Mutating a nanobody against a ubiquitin-like protein, round by round

The target is the ubiquitin-like domain-containing protein from Emiliania huxleyi, of which this sequence may be one domain: MADEAKPEVNKINVRVKNQGGEEIHFALKSTTKLSKMMQAYADRQGQPVDSFRFVFDGERLNPDHTVDDAGLEDQDSIDAFQEQVGGHADKERAAPSFGK

The binder is a nanobody, and the first template is: QVQLVESGGGLVQAGGSLRLSCAASGSIFGIAAMGWYRQAPGKQRELVAVIDDDGRTNYADSVEGRSTISSDNAKNTVYLQLSSLKPEDTAVYYCNALKKFGNYPDIYLVYWGQGTQVTVSS

Structure prediction before any mutation:
């Protein structure tokens, strides 16, 4: 069996920044699925993972992709946005109907 | 939270030696590795040395043979001994720590110290 993964080998540092300017720094393998990072971020925030959108380079990250699939490189920043219910700036969703 | 406090930086003449220290405190359980990086003005931050919780070490080529990283687990402190210092070793030296996170063995939380300046004069 190969040596256990050393933290500095085959890992990149990424930061995940929220709207309030807080950052979490992760060291990830290029083969790590983004869903794992997203869940780790959400667990640290104490919030459900599906309440966040993760955006890199203007595009929403796909949780089924790996770090490498997403084109993330060392020192890249990911933006984490917490989705609001009720029609704030969510361009892909209609506002909820309150008359139902 | 992990806090990292570096010390031991300063001004030293070329050919001299320095010993940098980094003390970890706070929620230190699960720290898997600690290391030293440096950043000179206008350059990217680069690895200098790392030591893991088994005592295994790696060194950047630029400092191999001139540096030694070691740990004192009783004090939660790592040291970087630099010798044969050159003006190009001038940089801010940062300590970091990688901490395991929950059930995610491939993911580490990364903590950084504030840095300590090393200046090597000719």
């Amino acid at each position: 069996m190969a040596d256990e993964a050393k933290p500095e080998v085959n890992k990149i540092n990424v930061r995940v920044k929220n709207q309030g300017g807080e950052e979490i720094h992760f060291a990830l393998k290029s083969t790590t699925k983004l869903s794992k990072m997203m869940q780790a971020y959400a667990d640290r925030q104490g919030q459900p993972v599906d309440s966040f959108r993760f955006v890199f380079d203007g595009e929403r990250l796909n949780p089924d992709h790996t770090v490498d699939d997403a084109g993330l490189e060392d020192q890249d920043s990911i933006d984490a946005f917490q989705e609001q219910v009720g029609g704030h700036a969510d361009k892909e969703r209609a506002a909820p109907s309150f008359g139902k | 939270q992990v806090q990292l406090v570096e010390s031991g930086g300063g001004l030293v003449q070329a050919g001299g030696s320095l010993r940098l220290s980094c003390a970890a405190s706070g929620s230190i359980f699960g720290i898997a590795a600690m290391g030293w990086y440096r950043q000179a003005p206008g350059k990217q931050r680069e690895l200098v040395a790392v030591i893991d919780d088994d005592g295994r070490t790696n060194y950047a080529d630029s400092v191999e043979g001139r540096s030694t990283i070691s740990s004192d687990n009783a004090k939660n402190t790592v040291y970087l001994q630099l010798s044969s210092l050159k003006p190009e070793d001038t940089a801010v030296y940062y300590c970091n720590a990688l901490k395991k996170f929950g059930n995610y063995p491939d993911i580490y939380l990364v903590y950084w110290g504030q840095g300590t300046q090393v200046t090597v004069s000719s």

Residues are numbered sequentially along each chain as shown. The structures are modelled, and each verdict on binding rests on a score computed from the predicted interface, not on a measurement, so whether any of these designs really binds is unknown.

Problem: The first round makes the double mutation Y108F/L109I in CDR3, the binder's long third loop. Y108 packs against the target's K11 and pairs backbone to backbone with its A27, while L109 packs on F26 and R44. How would you rate Y108F/L109I as a modification to the binder's binding?

Solution: Harmful, most likely; predicted binding is worse, and the template stays as it was. F108 keeps both of the tyrosine's contacts. I109 still meets the target's F26 but loses R44, and the binder's D106 loses its salt bridge with K29. The weaker hold on R44 may be part of the reason.

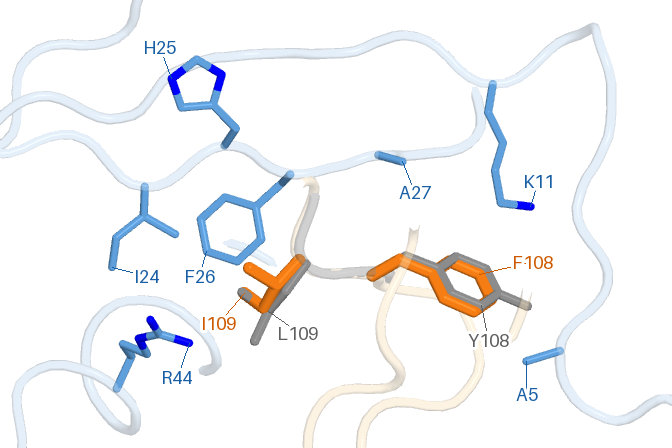
Close-up of Y108F/L109I, with the old side chains in gray, the new ones in orange and target residues including K11, F26, A27 and R44 in blue. Here and below, any dashes link polar atoms that lie close in one sampled model; a bond that most other predictions lack is treated as absent in the text.

Problem: Now take N58D/Y104W. N58, in CDR2, only grazes the target's K6 and V9. Y104, in CDR3, packs on Q39 and A40 and hydrogen-bonds to D43. Does this pair affect how the binder binds the target?

Solution: It seems to: predicted binding weakens, and the template is kept. Yet D58 gains a salt bridge with the target's K6, and W104 holds every contact the tyrosine had. The contacts don't explain the loss. They do show that an added salt bridge is no guarantee of a better prediction.

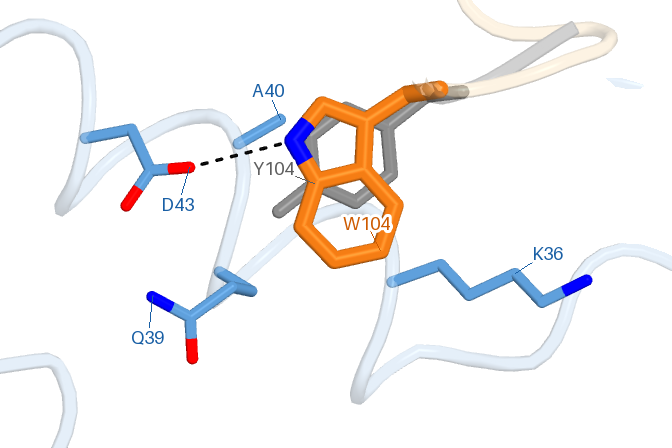
Close-up of Y104W beside the target's K36, Q39, A40 and D43.

Problem: Next comes I107L/Y108R, two neighbors in CDR3. I107 packs on the target's F26, L28, T32 and K36; Y108 has the K11 and A27 contacts already described. Does I107L/Y108R damage binding to the target?

Solution: It does, by prediction, and badly; the template is unchanged. L107 keeps only L28. R108 retains the backbone pairing with A27 and forms a salt bridge with the target's E8, but its positive charge sits close to K11, which is also positive. D106 stops packing on K29. The packing given up at both positions is the likelier reason.

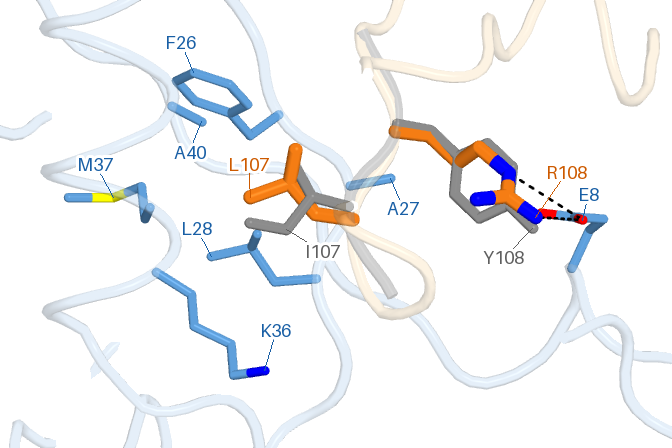
Close-up of I107L/Y108R beside target residues including E8, A27, L28 and K36.

Problem: Consider Y104F/Y111W. Y104 packs on Q39 and A40 and hydrogen-bonds to D43, and Y111, at the end of CDR3, hydrogen-bonds to the target's R44. How would you rate this pair?

Solution: Harmful, most likely, with predicted binding worse and the template retained. F104 still packs on Q39, A40 and D43 but has no hydroxyl to bond with, and W111 finds no lasting partner. Elsewhere the binder gains contacts: R45 with D74, L47 with V9 and D52 with P7. The missing hydrogen bonds are a possible reason, though the round can't say which matters.

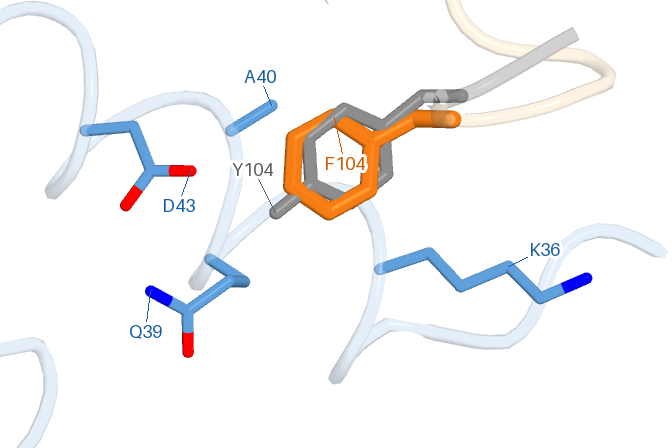
Close-up of Y104F beside the target's K36, Q39, A40 and D43.

Problem: Three CDR3 positions change together in L98I/Y104G/D106A. L98 packs on the target's P7 and A27, Y104 has its contacts with Q39, A40 and D43, and D106 forms a salt bridge with K29. Does the trio affect how the binder binds?

Solution: It seems to: binding is predicted to weaken greatly, and the template stands. The model doesn't settle on a dependable arrangement, so no new contacts can be read. Losing an aromatic ring and a negative charge at once is a reasonable suspect.

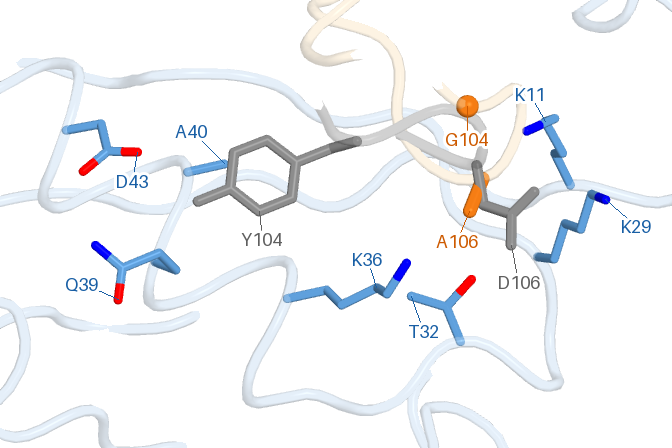
Close-up of Y104G/D106A beside target residues including K29, K36, Q39 and D43.

Problem: Try F101Y/Y108F, again in CDR3. F101 packs on the target's A40, D43 and R44, and Y108 packs on K11 and pairs with A27. Does F101Y/Y108F damage binding to the target?

Solution: It doesn't; binding is predicted to improve, and both mutations pass into the template. Y101 still packs on A40 and R44, and its side chain now hydrogen-bonds to the backbone of R44. F108 again keeps its predecessor's contacts, while D106 loses its hold on K29. The new hydroxyl at 101 may help, but the two mutations aren't separated.

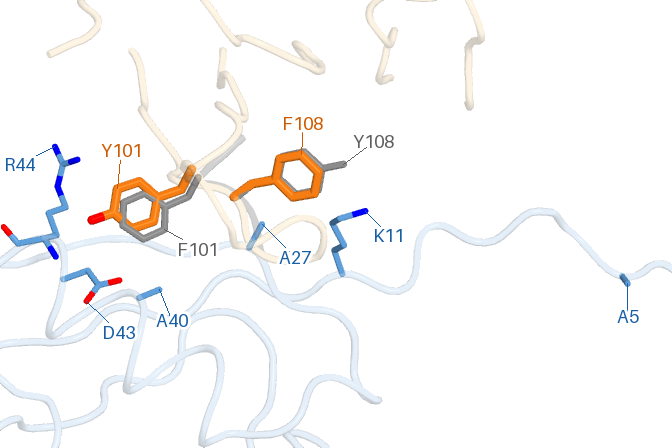
Close-up of F101Y/Y108F beside target residues including K11, A27, A40, D43 and R44.

Problem: On the new template, take Y101L/Y104H/D106L. Y101 has the contacts just described. Y104 packs on Q39 and A40 and hydrogen-bonds to D43 and to the backbone of Q39. D106 now has only marginal contacts, around the target's K29, T32 and K36. How would you rate the trio?

Solution: Harmful, most likely, and by a wide margin in the prediction; the template holds. No reliable pose emerges, so the new contacts are unknown. Two tyrosines and an acidic residue go at once, which probably strips the loop of both aromatic packing and polar partners.

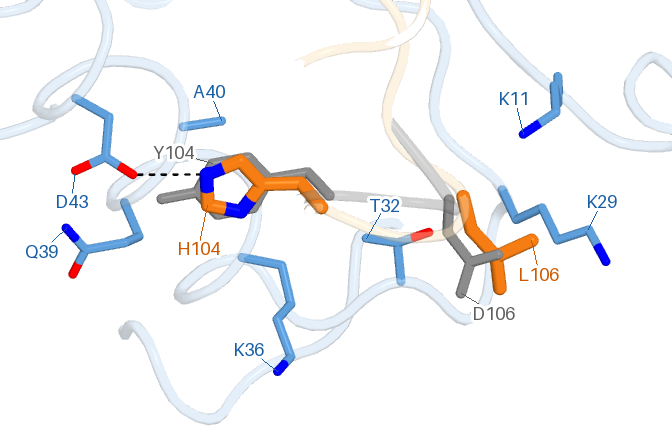
Close-up of Y104H/D106L beside target residues including K29, K36, Q39 and D43.

Problem: R56E/Y111W touches two quieter places. R56, in CDR2, has no lasting contact with the target, and Y111 just reaches R44. Does the pair affect how the binder binds?

Solution: It seems to: binding is predicted to be far weaker, and the template is unchanged. Again the model offers no trustworthy pose. The old contacts were so slight that they don't explain a loss this large. R56E does reverse a charge, but this round can't assign the blame.

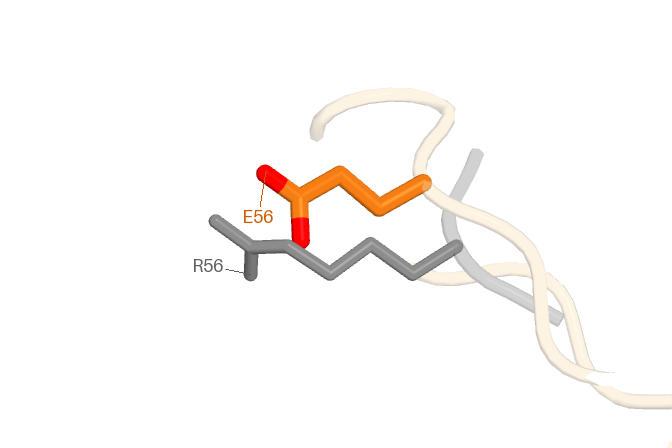
Close-up of R56E, where no target residue lies near enough to be drawn.

Problem: D106E/L109V makes two conservative-looking swaps in CDR3. D106 has its marginal contacts near K29, T32 and K36, and L109 packs on the target's F26 and R44. Does the pair damage binding?

Solution: It does; predicted binding suffers severely, and the template is kept. E106 gains a salt bridge with the target's K36, and N58 gains packing on K6. V109, however, keeps F26 and loses R44. The smaller side chain at 109 is a plausible reason, as it gives up reach that the new salt bridge doesn't appear to repay.

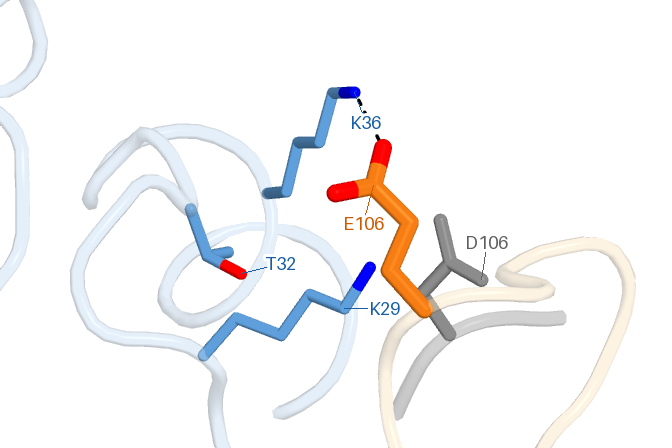
Close-up of D106E beside the target's K29, T32 and K36.

Problem: In L98W/Y101W/I107V, L98 starts out packed on the target's A27, and Y101 on A40 and R44 with a hydrogen bond to the backbone of R44. I107 packs on F26, L28, K36, M37 and A40. How would you rate the three together?

Solution: Harmful, most likely, with a large predicted loss; the template stays. W98 gains packing on E8 and K11. W101 still packs on A40 and R44 but hydrogen-bonds to the backbone of A40 instead. V107 keeps F26, L28 and K36. The contacts are about as plentiful as before, so they don't explain the result.

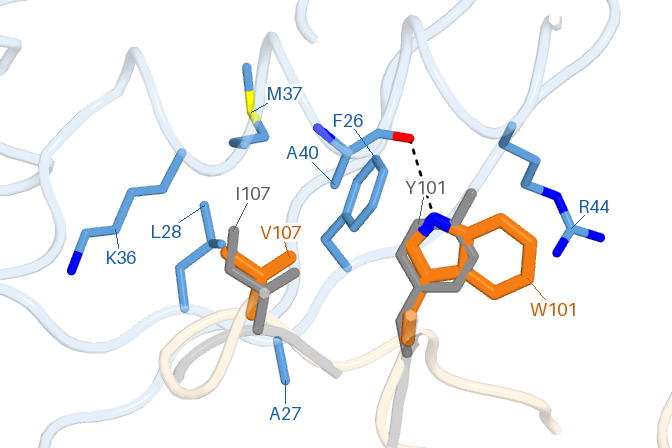
Close-up of Y101W/I107V beside target residues including F26, L28, K36, A40 and R44.

Problem: Now Y104N/V110E. Y104 has its contacts with Q39, A40 and D43. V110 packs on the target's H25, F26 and A27 and pairs backbone to backbone with H25. Does this affect how the binder binds?

Solution: It seems to: binding is predicted to weaken sharply, and the template is retained. E110 keeps the backbone pairing and adds a hydrogen bond to N13, and R45 gains a salt bridge with D74. N104, though, only grazes K36, and Y101 loses its hydrogen bond. The loss of the aromatic ring at 104 is one likely reason.

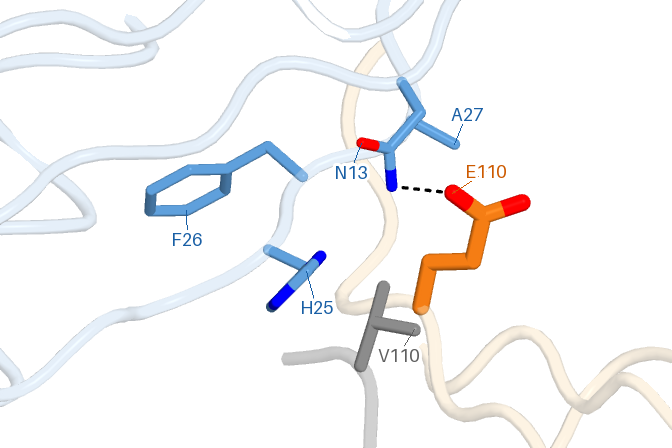
Close-up of V110E beside the target's N13, H25, F26 and A27.

Problem: I107R/F108L/L109Y rewrites three residues in a row. I107 packs on F26, L28, K36, M37 and A40, F108 packs on K11 and pairs with A27, and L109 packs on F26 and R44. Does the trio damage binding?

Solution: It does; by prediction binding suffers heavily, and the template is unchanged. No dependable pose appears. A likely contributor is the arginine, which puts a positive charge where a greasy side chain had packed, and near the target's K36.

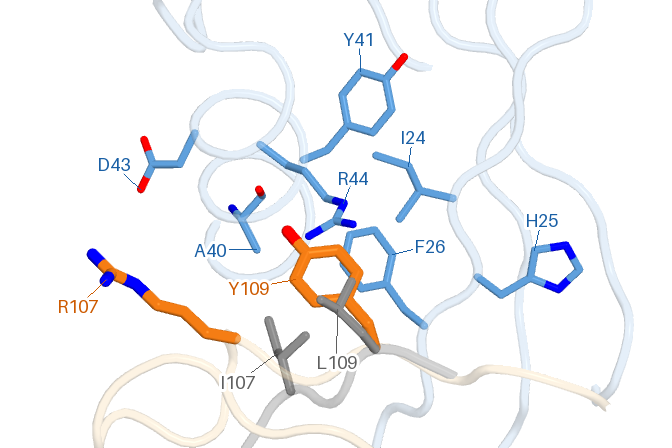
Close-up of I107R/L109Y laid onto the earlier design's pose, beside target residues including F26, A40, D43 and R44.

Problem: P105R/I107V pairs a CDR3 residue with no lasting contact, P105, with I107 and its five packing partners. How would you rate it?

Solution: Beneficial, most likely; predicted binding is better, and both mutations join the template. R105 merely skims the target's K29, and V107 keeps F26, L28 and K36. D106 packs on K29 again, and its backbone hydrogen-bonds to T32. Y104 shifts its packing from Q39 and A40 to K36, and Y101 loses its bond to R44's backbone. The better-anchored D106 may be the reason, but neither mutation can claim the gain alone.

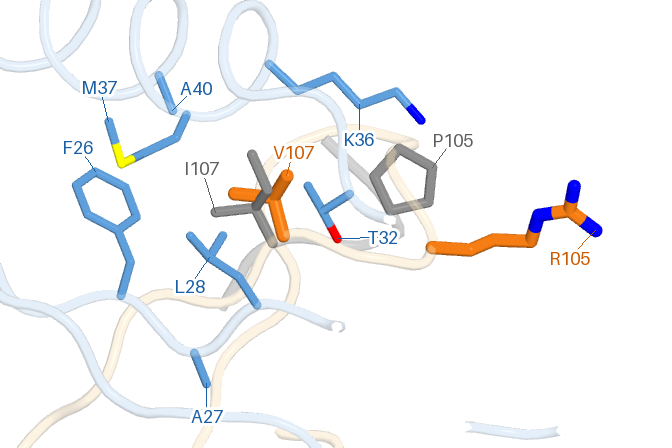
Close-up of P105R/I107V beside target residues including F26, L28, T32 and K36.

Problem: L98F/F108N/V110T comes next. L98 packs on the target's A27, F108 packs on K11 and A27 and pairs with A27's backbone, and V110 packs on H25, F26 and A27 while pairing with H25. Does the trio affect how the binder binds?

Solution: It seems to: binding is predicted to drop far, and the template stands. The model reaches no reliable pose. Two hydrophobic side chains become polar at positions that mostly pack, which is a plausible cause.

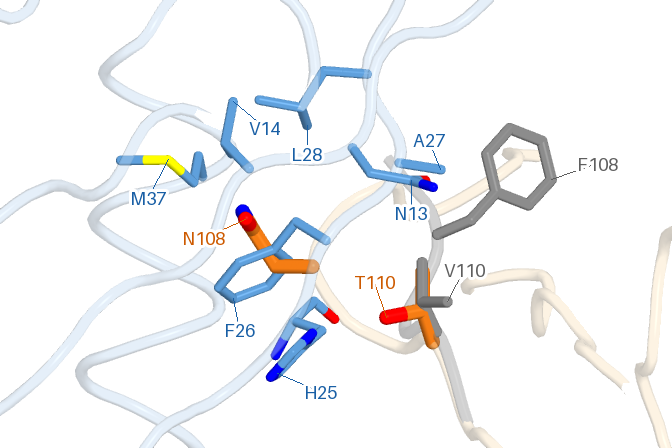
Close-up of F108N/V110T laid onto the earlier design's pose, beside target residues including H25, F26, A27 and L28.

Problem: With L98M/F108E, L98 again starts on A27 and F108 on K11 and A27. The glutamate brings a negative charge toward the target's positive K11. Does the pair damage binding?

Solution: It does, and the predicted loss is large; the template is kept. E108 does form a salt bridge with K11 and keeps the backbone pairing, and M98 adds packing on E8. The binder's Q1 loses a hydrogen bond to R44. The salt bridge probably doesn't make up for the missing aromatic ring.

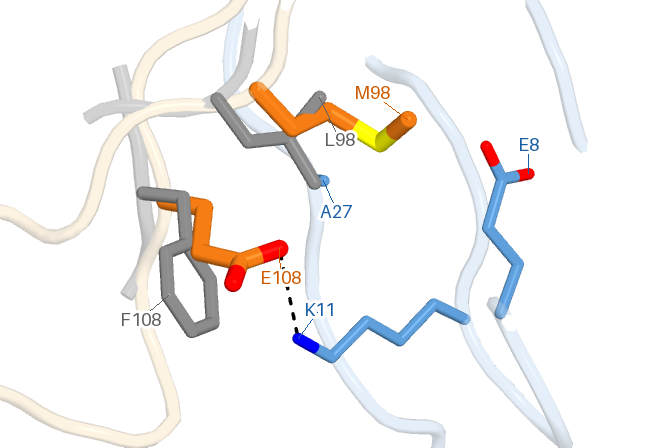
Close-up of L98M/F108E beside the target's E8, K11 and A27.

Problem: Y101M/L109N is next. In the current template, Y101 packs on A40 and D43 and hydrogen-bonds to D43, and L109 packs on F26 and R44. How would you rate the pair?

Solution: Harmful, most likely, and strongly so in the prediction; the template holds. There is no confident arrangement to read. Methionine can't replace the tyrosine's hydrogen bond, and asparagine puts a polar group where leucine packed, so either could be responsible.

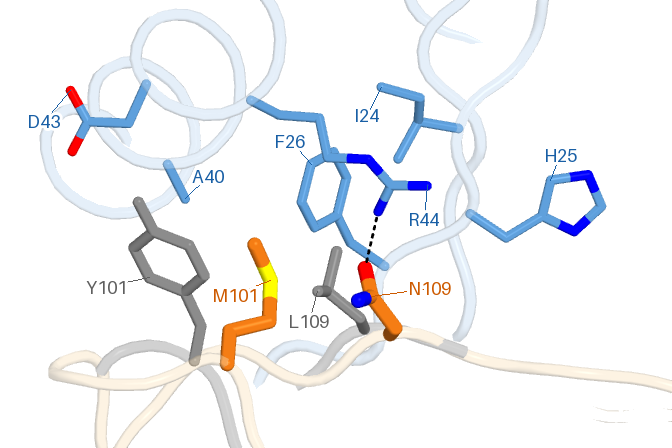
Close-up of Y101M/L109N beside target residues including F26, A40, D43 and R44.

Problem: T57V/L109F/Y111W spans two loops. T57, in CDR2, has no lasting contact, L109 packs on F26 and R44, and Y111 just reaches R44. Does the trio affect how the binder binds?

Solution: It seems to: predicted binding improves, and all three mutations enter the template. F109 packs on the target's I24, F26, A40 and R44. V57 grazes K6 and P7, and W111 still only brushes R44. Around them, R45 packs on Q75, L47 on V9, and N58's side chain hydrogen-bonds to P7's backbone, while V107 loses F26. The broader phenylalanine is a likely contributor, though not an isolated one.

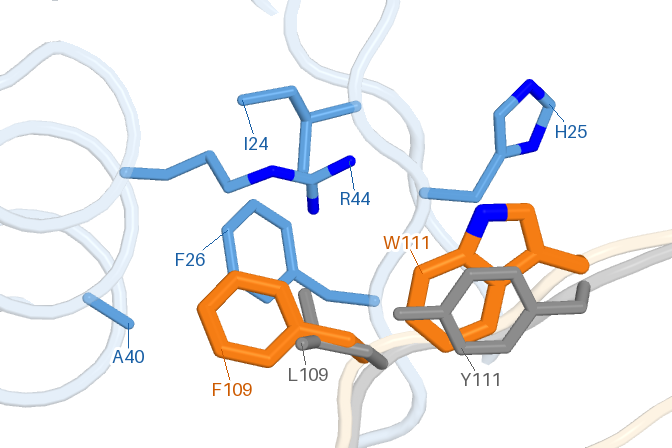
Close-up of L109F/Y111W beside the target's I24, H25, F26, A40 and R44.

Problem: R56E/F109I brings back a charge reversal seen earlier. R56 now grazes the target's A5 and P7, and F109 has its four packing partners. Does the pair damage binding?

Solution: It does; predicted binding suffers greatly, and the template is unchanged. E56 only skims K6. I109 keeps F26 and R44 but loses I24 and A40. V50 and D52 no longer pack on P7, and N58 loses its hydrogen bond there. The retreat of CDR2 from P7 is a plausible reason.

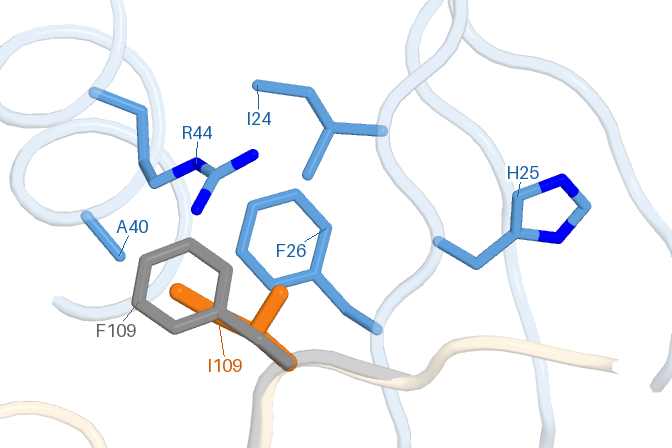
Close-up of F109I, made alongside R56E, beside the target's I24, F26, A40 and R44.

Problem: V50A/F109I repeats the change at 109 with a different partner. V50, in CDR2, packs on the target's P7. How would you rate it?

Solution: Harmful, most likely; predicted binding is worse, though not by the wide margin of the previous round, and the template remains. A50 packs on P7 and E8, and I109 again keeps only F26 and R44. L47 trades V9 for E8, N58 loses V9, and L98 loses K11. The narrower packing at 109 is a likely factor.

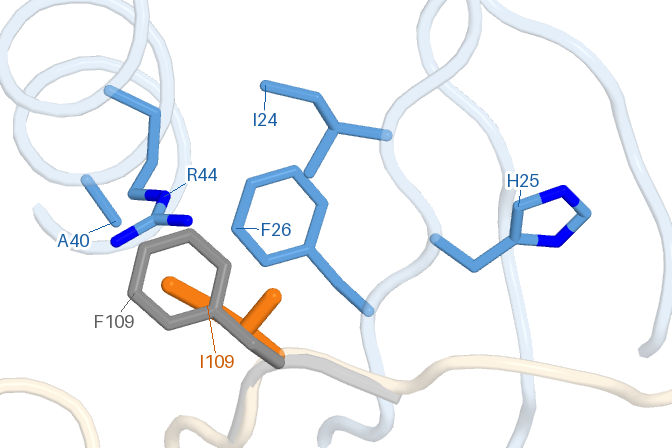
Close-up of F109I, made alongside V50A, beside the target's I24, F26, A40 and R44.

The best design is therefore the template from the T57V/L109F/Y111W round, which also carries F101Y, Y108F, P105R and I107V. Its binding is predicted to be far better than the starting nanobody's: QVQLVESGGGLVQAGGSLRLSCAASGSIFGIAAMGWYRQAPGKQRELVAVIDDDGRVNYADSVEGRSTISSDNAKNTVYLQLSSLKPEDTAVYYCNALKKYGNYRDVFFVWWGQGTQVTVSS

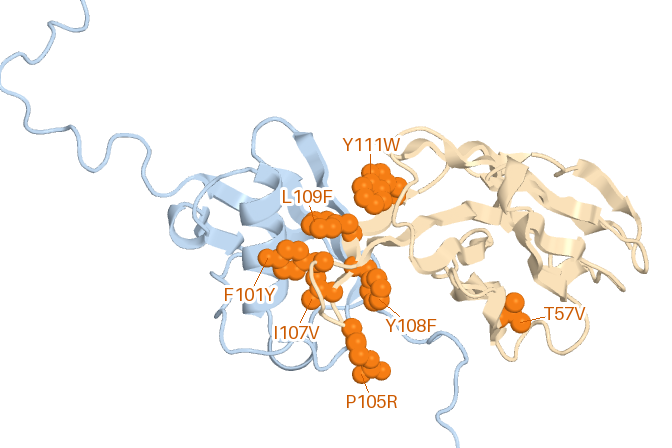
The whole final complex, with the target in pale blue, the binder in pale orange and the side chains that differ from the start as orange spheres.

What does this target want from a binder? The predictions favor a CDR3 that carries most of the interface. Its residues 108 and 110 pair backbone to backbone with the target's A27 and H25, and their side chains do best as hydrophobic ones: phenylalanine at 108 and valine at 110. Arginine, asparagine and glutamate at 108, and glutamate and threonine at 110, all appear in rounds with large predicted losses. At 109 a broad aromatic, phenylalanine, is favored over leucine, and isoleucine falls short in every round that tries it. At 107 valine serves in the final design, but it also appears in a losing trio, so its partners matter.

Tyrosine suits 101, where it can pack and hydrogen-bond near D43 and R44. Tyrosine is also best kept at 104, since all five replacements come with predicted losses. Aspartate at 106 answers the positive K29 and K36, and neither a neutral residue nor the longer glutamate does well there. Leucine at 98 is likewise safest left alone. CDR2 adds a smaller contact around K6, P7 and V9, where V50, N58 and R56 are best kept.

The predictions advise against trading packing for a new salt bridge, and against putting charged or polar groups into the hydrophobic stretch of CDR3. Since every round changes at least two residues, these lessons about single positions remain inferences.